User: The target is Conserved domain protein, and the binder is an antibody Fv.
Target sequence: MQYNEIIKQLREDRDLTQEQIATILNCSQTAYSKYEKGLREISIQNLIKLAKFYNVSMDYITGLTSNPKPNYITKNKIDINNNFGKINIK
Starting design, heavy chain then light chain: VH: EVKLVESGGGLVKPGGSLKLSCAASGFSFNFYRISWVRQTADKRLEWVASIFFKDLISYSGSVKGRFTISRDIARNILYLQMSSLRSEDTAMYYCARRTVRPPFKVYWGQGTLVTVSA VL: DVVVTQTPLSLPVSLGDQASISCRSSQSVVEGDGTIRLEWYLQKPGQSPKLLIYKGSNRASGVPDRFSGSGSGTDFTLKISRVEAEDLGVYYCFQHLHPPSTFGGGTKLEIK

Backbone model:
């Protein structure tokens, strides 16, 4: 699923209008509508604003995962010098 | 399972105050718009107030300036602080969460009754 | 606030009849991308309201195909092709484009 479909789903799931999101991004409703339709690319800065506003990870809002939880580093940090095994961050 | 439980209703005099609570389980308020909806005895429905996160709050014109919606995200509790109560505020108060994608449900609590009477 | 007006307020019918309920909004409820932000709910006695129709014409999950919604702009109609006893109750239309969201006054569908 591409990011333009994901931002539409996030908005609709929360019963928000395109005008409300356009106000958050400081753009016109017409410009925002084009982002959702995939007719215009959203800036990374605006996509970050949306990820923070919806409280979802950048991986989720860009379509790299189906898990909406924000990424974070646990206290069990990844050892950069140890590349012999996989570490799963939950 | 999504569950919403309202509390705090009761009998109050005109001009008085009352604070309603809605305890939620099965979902986080972080991800959803949560609303107070009231129904009067004549079956009229009114979307009284809603909040998404701390940034998007709306009120019906009939309660603006008198009611305040808020929430405690850590405890997953929604509040409605009511003041300057009038007889026309008498109603069953529900908290509600909507979804606009399948399964297309609106989740309602059982309601809490507020009676404003002299 | 946007005013949503339903007619009729009471609609007596016989079982098997067609029923038609009108909803008029004081402002258009069509979003700039063409999305209709108008819904229909049914509240049966002793129950909370349940969603029937979303986006003007789409049936919610589990809603029989005898229910249909139509309209655009400010004028919307809910039709029930063959009324059954389980359809009795109060019907509401609901706009959620213009904050605050507003309900219509309700239409009671009841047996003659």
The structures and the effects on binding described here were all computed from models and interface scores; none was measured in an experiment. Residues are numbered sequentially along each chain.

Heavy-chain Arg101, in CDR-H3, packs on target Gln9 and Asp13 and forms a salt bridge with Asp13. Light-chain Pro99, in CDR-L3, only grazes target Gln20. If you tried heavy-chain R101F/light-chain P99I in the binder, what outcome for binding would you anticipate?

Expert: A predicted decline, so the starting design remains the current lead. The model finds no reliable placement for either new side chain. Phe101 has no charge to offer Asp13, which may explain part of the loss, but the two substitutions are not separated.

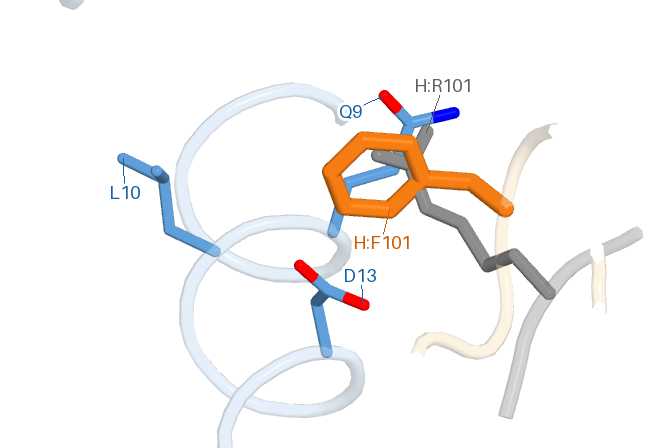
Heavy-chain R101F, with the old side chain in gray, the new one in orange and target Gln9, Leu10 and Asp13 in blue. Only one of the repeated predictions is pictured each time, with dashes for its possible hydrogen bonds; the discussion ignores those that don't recur across predictions.

User: Take the same arginine, with its salt bridge to target Asp13, and also light-chain Leu97 in CDR-L3, which packs on target Thr17. Answer with up, down, or flat: how does the heavy-chain R101K/light-chain L97D variant affect predicted binding?

Expert: Down, by prediction, and the starting design stays in the lead. Again the modelled interface is too uncertain to assign new contacts. Lys101 keeps the positive charge, so charge alone doesn't explain the result; Asp97 swaps a nonpolar side chain for a charged one beside Thr17, which may contribute.

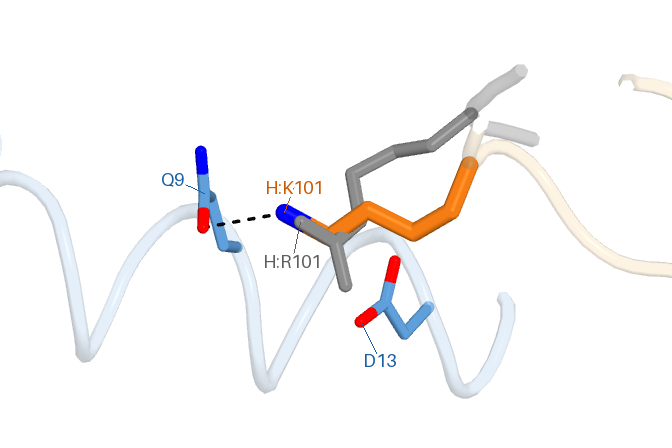
Heavy-chain R101K near target Gln9 and Asp13.

User: Now three heavy-chain substitutions. Phe52, in CDR-H2, packs on target Arg14, Leu16 and Phe53. Its neighbour Phe53 and CDR-H3 Phe104 have no steady target contact. Does heavy-chain F52Y/F53Y/F104L compromise predicted binding relative to the current lead?

Expert: No, it's a predicted improvement, and this variant becomes the current lead. Tyr52 keeps the packing of Phe52 and adds hydrogen bonds to target Arg14 and to the backbone of target Phe53. Tyr53 and Leu104 still make no steady contact. The hydroxyl of Tyr52 is a plausible source of the gain, though the other two changes can't be excluded.

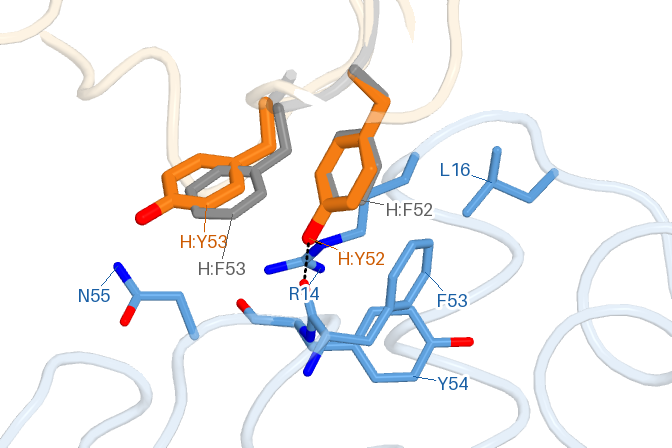
Heavy-chain F52Y/F53Y near target Arg14, Leu16, Phe53, Tyr54 and Asn55.

User: In the new lead, heavy-chain Phe31, in CDR-H1, hydrogen-bonds through its backbone to target Arg14 and packs on Arg14 and Lys69. Heavy-chain Thr99, in CDR-H3, packs on target Asp13. Assuming the heavy-chain F31E/T99R variant were built, would it beat the current lead at binding the target?

Expert: Probably not; they'd be even, by prediction, and the lead is unchanged. Glu31 makes only slight contact with target Arg14, and Arg99 makes no steady contact. Glu31's negative charge near Arg14 may offset some of the lost packing, but the contacts don't settle why the result is level.

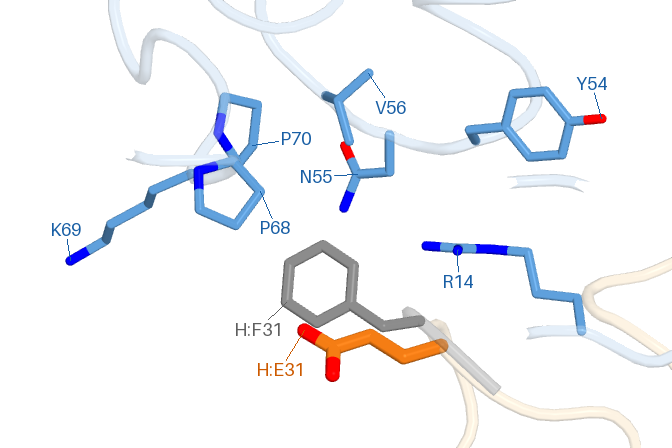
Heavy-chain F31E near target Arg14, Tyr54, Asn55, Val56, Pro68, Lys69 and Pro70.

User: Heavy-chain Tyr52 hydrogen-bonds to target Arg14 and to the backbone of target Phe53, and packs on Arg14, Leu16 and Phe53. Heavy-chain Arg98, in CDR-H3, packs on target Asp15 and forms a salt bridge with it. If you tried heavy-chain Y52N/R98K in the binder, what outcome for binding would you anticipate?

Expert: A large predicted decline; the current lead holds. The model can't place the new residues with confidence. Asn52 is smaller and has no aromatic ring, so it probably can't replace tyrosine's packing, but Lys98 changed in the same step and may share the blame.

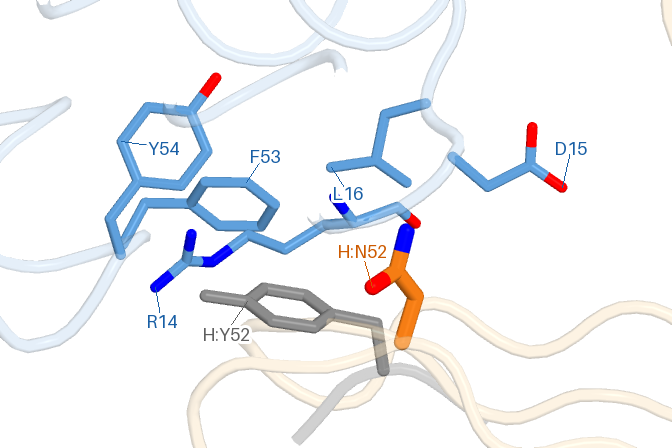
Heavy-chain Y52N, laid onto the earlier design's pose, near target Arg14, Asp15, Leu16, Phe53 and Tyr54.

User: Next, two CDR-H2 residues with no steady target contact, heavy-chain Tyr53 and Lys54. Answer with up, down, or flat: how does the heavy-chain Y53N/K54G variant affect predicted binding?

Expert: Up, by prediction, and it becomes the current lead. Asn53 now hydrogen-bonds through its side chain to the backbone of target Phe53 and packs on that residue. Gly54 makes no steady contact, and heavy-chain Arg101 loses its packing on target Asp13. Asparagine's small polar side chain probably suits the exposed backbone there, although Gly54 may also help.

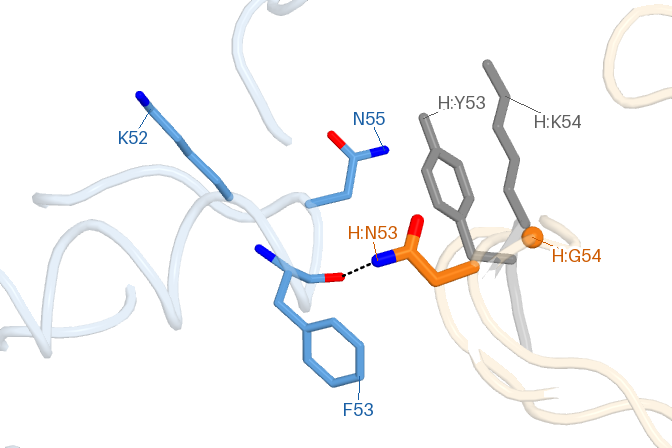
Heavy-chain Y53N/K54G near target Lys52, Phe53 and Asn55.

User: Heavy-chain Pro103, in CDR-H3, has no steady contact with the target. Does heavy-chain P103L compromise predicted binding relative to the current lead?

Expert: No, it's a predicted improvement, and the leucine is carried forward in the new lead. Leu103 makes no steady target contact either, so the contacts don't explain the gain. An indirect effect on the loop is possible, but that is a guess.

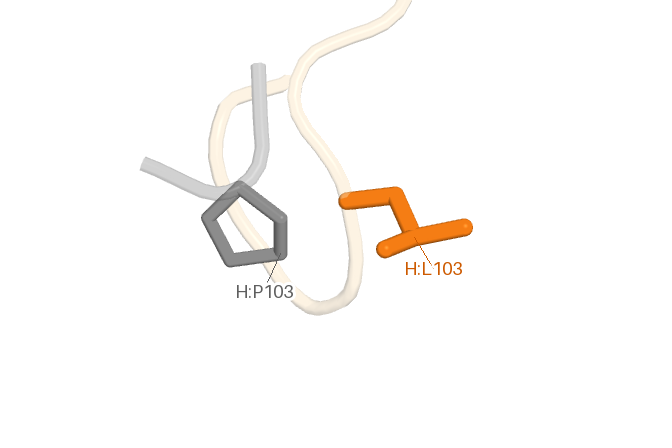
Heavy-chain P103L, with no target residue close enough to be drawn.

User: Heavy-chain Asn30, in CDR-H1, just brushes target Asn55, and heavy-chain Asn53 hydrogen-bonds to the backbone of target Phe53. Light-chain Glu31, in CDR-L1, forms a salt bridge with target Arg11, packs on Thr17 and Gln18, and hydrogen-bonds to the backbone of Gln18. Assuming the heavy-chain N30G/N53F and light-chain E31D variant were built, would it beat the current lead at binding the target?

Expert: Probably not; the prediction has them even, and the lead stays. The binder's pose shifts. Phe53 packs on target Arg14, Phe53 and Tyr54, while Gly30 has no steady contact and Asp31 makes only light contact with Arg11, Thr17 and Gln18. The new aromatic packing may balance the weaker light-chain contacts.

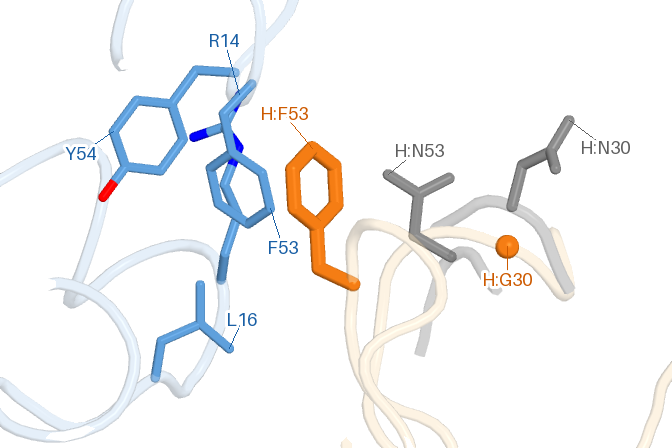
Heavy-chain N30G/N53F, with the old binder laid onto the new pose, near target Arg14, Leu16, Phe53 and Tyr54.

User: Light-chain His96, in CDR-L3, hydrogen-bonds to target Asp15 and packs on it. If you tried light-chain H96F in the binder, what outcome for binding would you anticipate?

Expert: A large predicted decline, with the lead unchanged. Phe96 touches target Asp15 and Thr17 only lightly. Light-chain Asp33 gains salt bridges with target Lys8 and Arg11, but these evidently don't compensate. Phenylalanine's nonpolar ring can't replace histidine's hydrogen bond to a charged aspartate, which is the likely reason.

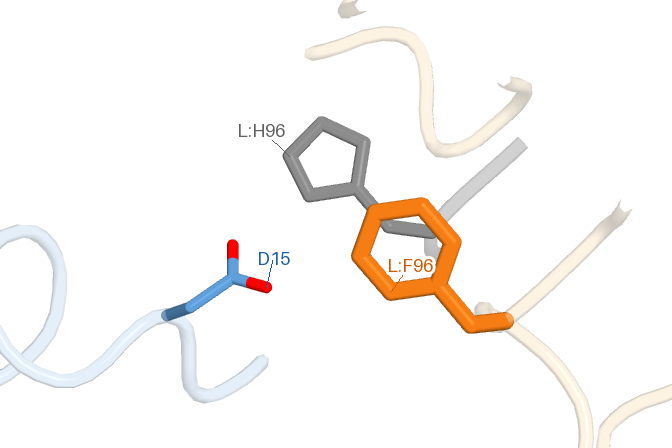
Light-chain H96F beside target Asp15.

User: Heavy-chain Phe31 hydrogen-bonds through its backbone to target Arg14 and packs on target Asn55. Heavy-chain Asn53 hydrogen-bonds to the backbone of target Phe53, and light-chain Gly32, in CDR-L1, grazes target Gln29. Answer with up, down, or flat: how does the heavy-chain F31R/N53H and light-chain G32K variant affect predicted binding?

Expert: Down, by prediction; the lead is kept. His53 retains the hydrogen bond and packs on target Phe53, and Lys32 packs on Gln29 and hydrogen-bonds to Thr30. Arg31, however, sits near target Arg14, and that like charge is the likeliest problem, though the step doesn't isolate it.

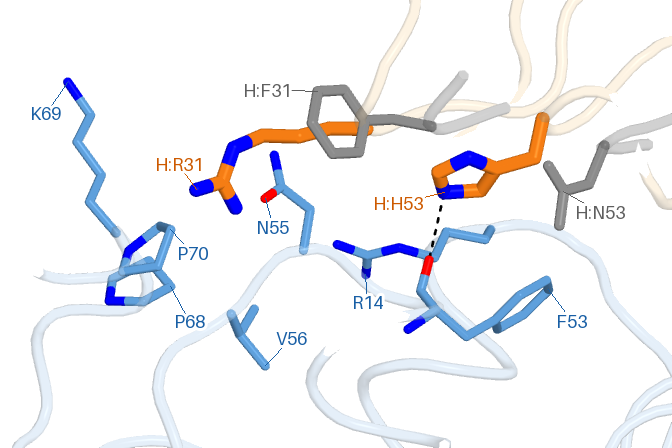
Heavy-chain F31R/N53H near target Arg14, Phe53, Asn55, Val56, Pro68, Lys69 and Pro70.

User: Heavy-chain Leu56, in CDR-H2, packs on target Leu16, Gln20 and Phe53. Heavy-chain Arg101 packs on and hydrogen-bonds to target Gln9, and holds its salt bridge with Asp13. Light-chain Glu31 still pairs with target Arg11 and contacts Thr17 and Gln18. Does heavy-chain L56F/R101K with light-chain E31G compromise predicted binding relative to the current lead?

Expert: Yes, it's predicted to compromise it, so the lead stands. Phe56 keeps the old packing and adds target Ile24. Lys101 keeps its contacts with Gln9 but loses the salt bridge with Asp13, and Gly31 has no steady contact. Losing two charge pairings is a reasonable explanation, without showing which matters more.

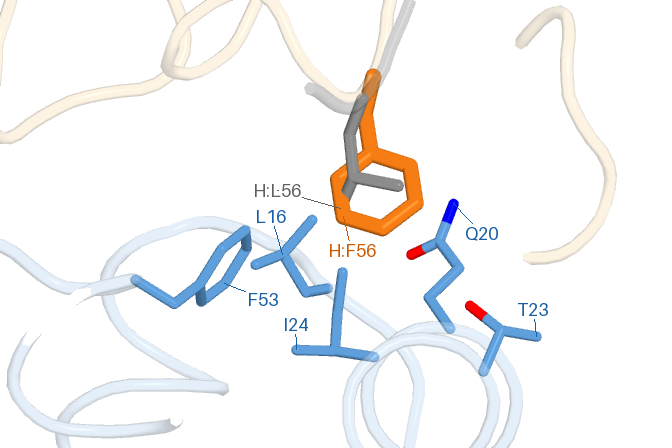
Heavy-chain L56F near target Leu16, Gln20, Thr23, Ile24 and Phe53.

User: Heavy-chain Asn30 lightly touches target Asn55, while light-chain Glu31 has its salt bridge with target Arg11 and its contacts with Thr17 and Gln18. Assuming the heavy-chain N30H/light-chain E31R variant were built, would it beat the current lead at binding the target?

Expert: Probably not; it would fall far short, by prediction, and the lead remains. Neither new residue is placed reliably. Arg31 would put positive charge where glutamate had faced target Arg11, so repulsion is a likely factor, with His30's share unknown.

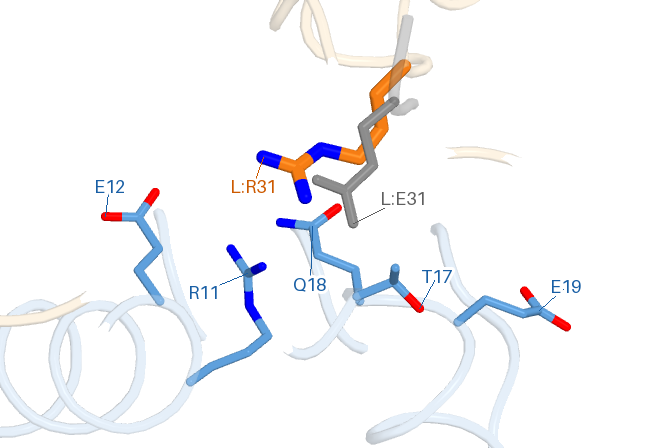
Light-chain E31R, laid onto the earlier design's pose, near target Arg11, Glu12, Thr17, Gln18 and Glu19.

User: Heavy-chain Tyr52 hydrogen-bonds to target Arg14 and packs on Arg14, Leu16 and Phe53. Heavy-chain Asn53 hydrogen-bonds to the backbone of target Phe53, and heavy-chain Leu104 has no steady target contact. If you tried heavy-chain Y52F/N53F/L104F in the binder, what outcome for binding would you anticipate?

Expert: A large predicted decline, and the lead is retained. The pose shifts: binder Phe52 packs on target Arg14 and Phe53, binder Phe53 packs on target Phe53, Asn55 and Ile78, and Phe104 still has no steady contact. Both polar side chains in CDR-H2 lose their hydrogen bonds, which probably hurts, but three changes are mixed here.

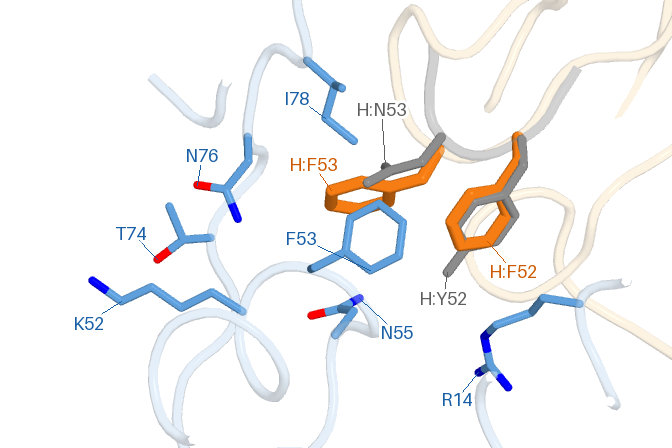
Heavy-chain Y52F/N53F, with the old binder laid onto the new pose, near target Arg14, Lys52, Phe53, Asn55, Thr74, Asn76 and Ile78.

User: Starting again from Tyr52, with its hydrogen bond to target Arg14 and packing on Arg14, Leu16 and Phe53, and from Asn30, which barely reaches target Asn55: answer with up, down, or flat, how does the heavy-chain N30D/Y52R variant affect predicted binding?

Expert: Up, by prediction, and it takes over as the current lead. Arg52 forms a salt bridge with target Asp15, hydrogen-bonds to its backbone, and packs on Asp15 and Leu16. Asp30 has no steady contact. Heavy-chain Phe31 shifts from target Asn55 to Asp13 and Arg14. Opposite charges at Arg52 and Asp15 probably help, though Asp30's effect isn't isolated.

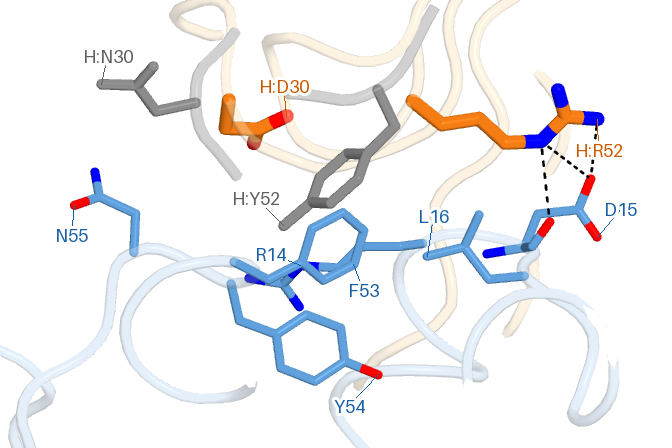
Heavy-chain N30D/Y52R near target Arg14, Asp15, Leu16, Phe53, Tyr54 and Asn55.

User: Light-chain Asp33, in CDR-L1, forms a salt bridge with target Arg11 and packs on and hydrogen-bonds to Gln18, but lies close to the like-charged Glu36. Does light-chain D33T compromise predicted binding relative to the current lead?

Expert: No, it's predicted to match it, so the lead doesn't change. Thr33 only skims target Lys37, while light-chain Thr35 gains a hydrogen bond to Glu12. Relief from the like charge of Glu36 may help offset the lost salt bridge.

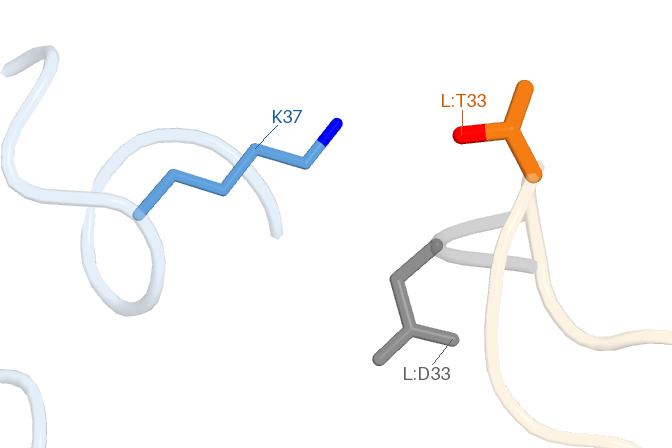
Light-chain D33T, with the old binder laid onto the new pose, near target Lys37.

User: Heavy-chain Tyr32, in CDR-H1, packs on target Asp13. Heavy-chain Arg101 forms a salt bridge with Asp13 and both packs on and hydrogen-bonds to Gln9. Assuming the heavy-chain Y32P/R101L variant were built, would it beat the current lead at binding the target?

Expert: Probably not; it is predicted to fall short, and the lead stays in place. Pro32 has only marginal contact with target Asp13 and Arg14, and Leu101 with Asp13. Leucine can't form arginine's salt bridge, a likely part of the loss, but proline's contribution is not separated.

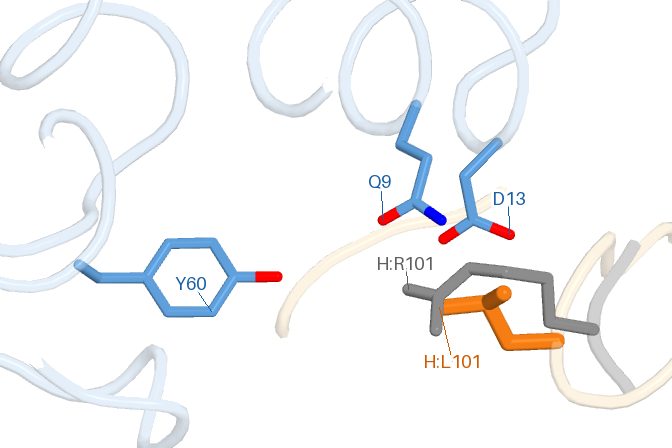
Heavy-chain R101L near target Gln9, Asp13 and Tyr60.

User: Heavy-chain Tyr32 packs on target Asp13, and light-chain Glu31 forms its salt bridge with target Arg11 while contacting Thr17 and Gln18. If you tried heavy-chain Y32W/light-chain E31K in the binder, what outcome for binding would you anticipate?

Expert: A large predicted decline; the current lead is unchanged. Neither replacement has a dependable modelled position. Lys31 reverses the charge facing target Arg11, which probably hurts, while the effect of the bulkier Trp32 can't be told apart.

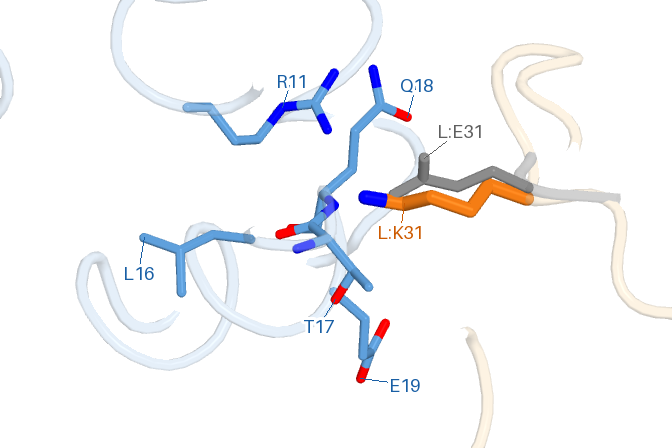
Light-chain E31K, laid onto the earlier design's pose, near target Arg11, Leu16, Thr17, Gln18 and Glu19.

User: Which design finishes as the overall best?

Expert: The one that took the lead with N30D/Y52R. Compared with the start, it carries heavy-chain N30D/F52R/F53N/K54G/P103L/F104L and an unchanged light chain, and its predicted binding is far better.
Final design, heavy chain then light chain: VH: EVKLVESGGGLVKPGGSLKLSCAASGFSFDFYRISWVRQTADKRLEWVASIRNGDLISYSGSVKGRFTISRDIARNILYLQMSSLRSEDTAMYYCARRTVRPLLKVYWGQGTLVTVSA VL: DVVVTQTPLSLPVSLGDQASISCRSSQSVVEGDGTIRLEWYLQKPGQSPKLLIYKGSNRASGVPDRFSGSGSGTDFTLKISRVEAEDLGVYYCFQHLHPPSTFGGGTKLEIK

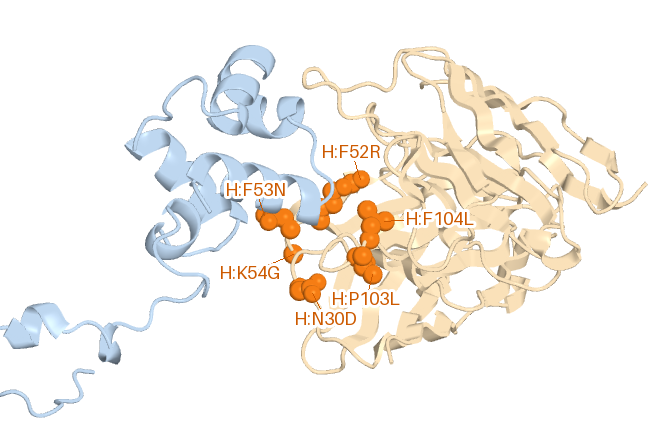
The whole final complex, with the target in pale blue, the binder in pale orange and the side chains that differ from the start as orange spheres.

User: So what does this target want from a binder?

Expert: The predictions favor matching its charges closely. Target Asp13 and Asp15 call for positive or hydrogen-bonding side chains. Heavy-chain Arg101 serves Asp13, and every variant with Phe, Lys or Leu there is predicted worse, always alongside other changes. Around Asp15, the final model places heavy-chain Arg33, Arg52 and Arg98 and light-chain Arg37 and His96. The clearest warning is His96, where phenylalanine alone costs a great deal.

Target Arg11 favors an acid at light-chain position 31. Glu is kept, Asp appears in a variant that comes out even, and variants with Gly, Lys or Arg fall behind. Light-chain Asp33 is more forgiving, since Thr matches it.

In CDR-H2, position 52 favors a side chain that can both reach and hydrogen-bond: Tyr appears in one improvement and Arg in a later one, while variants with Asn or a return to Phe do far worse. At position 53, Asn suits the backbone of target Phe53; Phe gives mixed results, and His comes only in a losing combination. At heavy-chain position 31, Phe packs near target Arg14, Glu seems tolerable, and Arg is best avoided.

Not every gain comes from contact: P103L helps on its own without touching the target. Most other lessons rest on combined substitutions, so they are leads to test one at a time.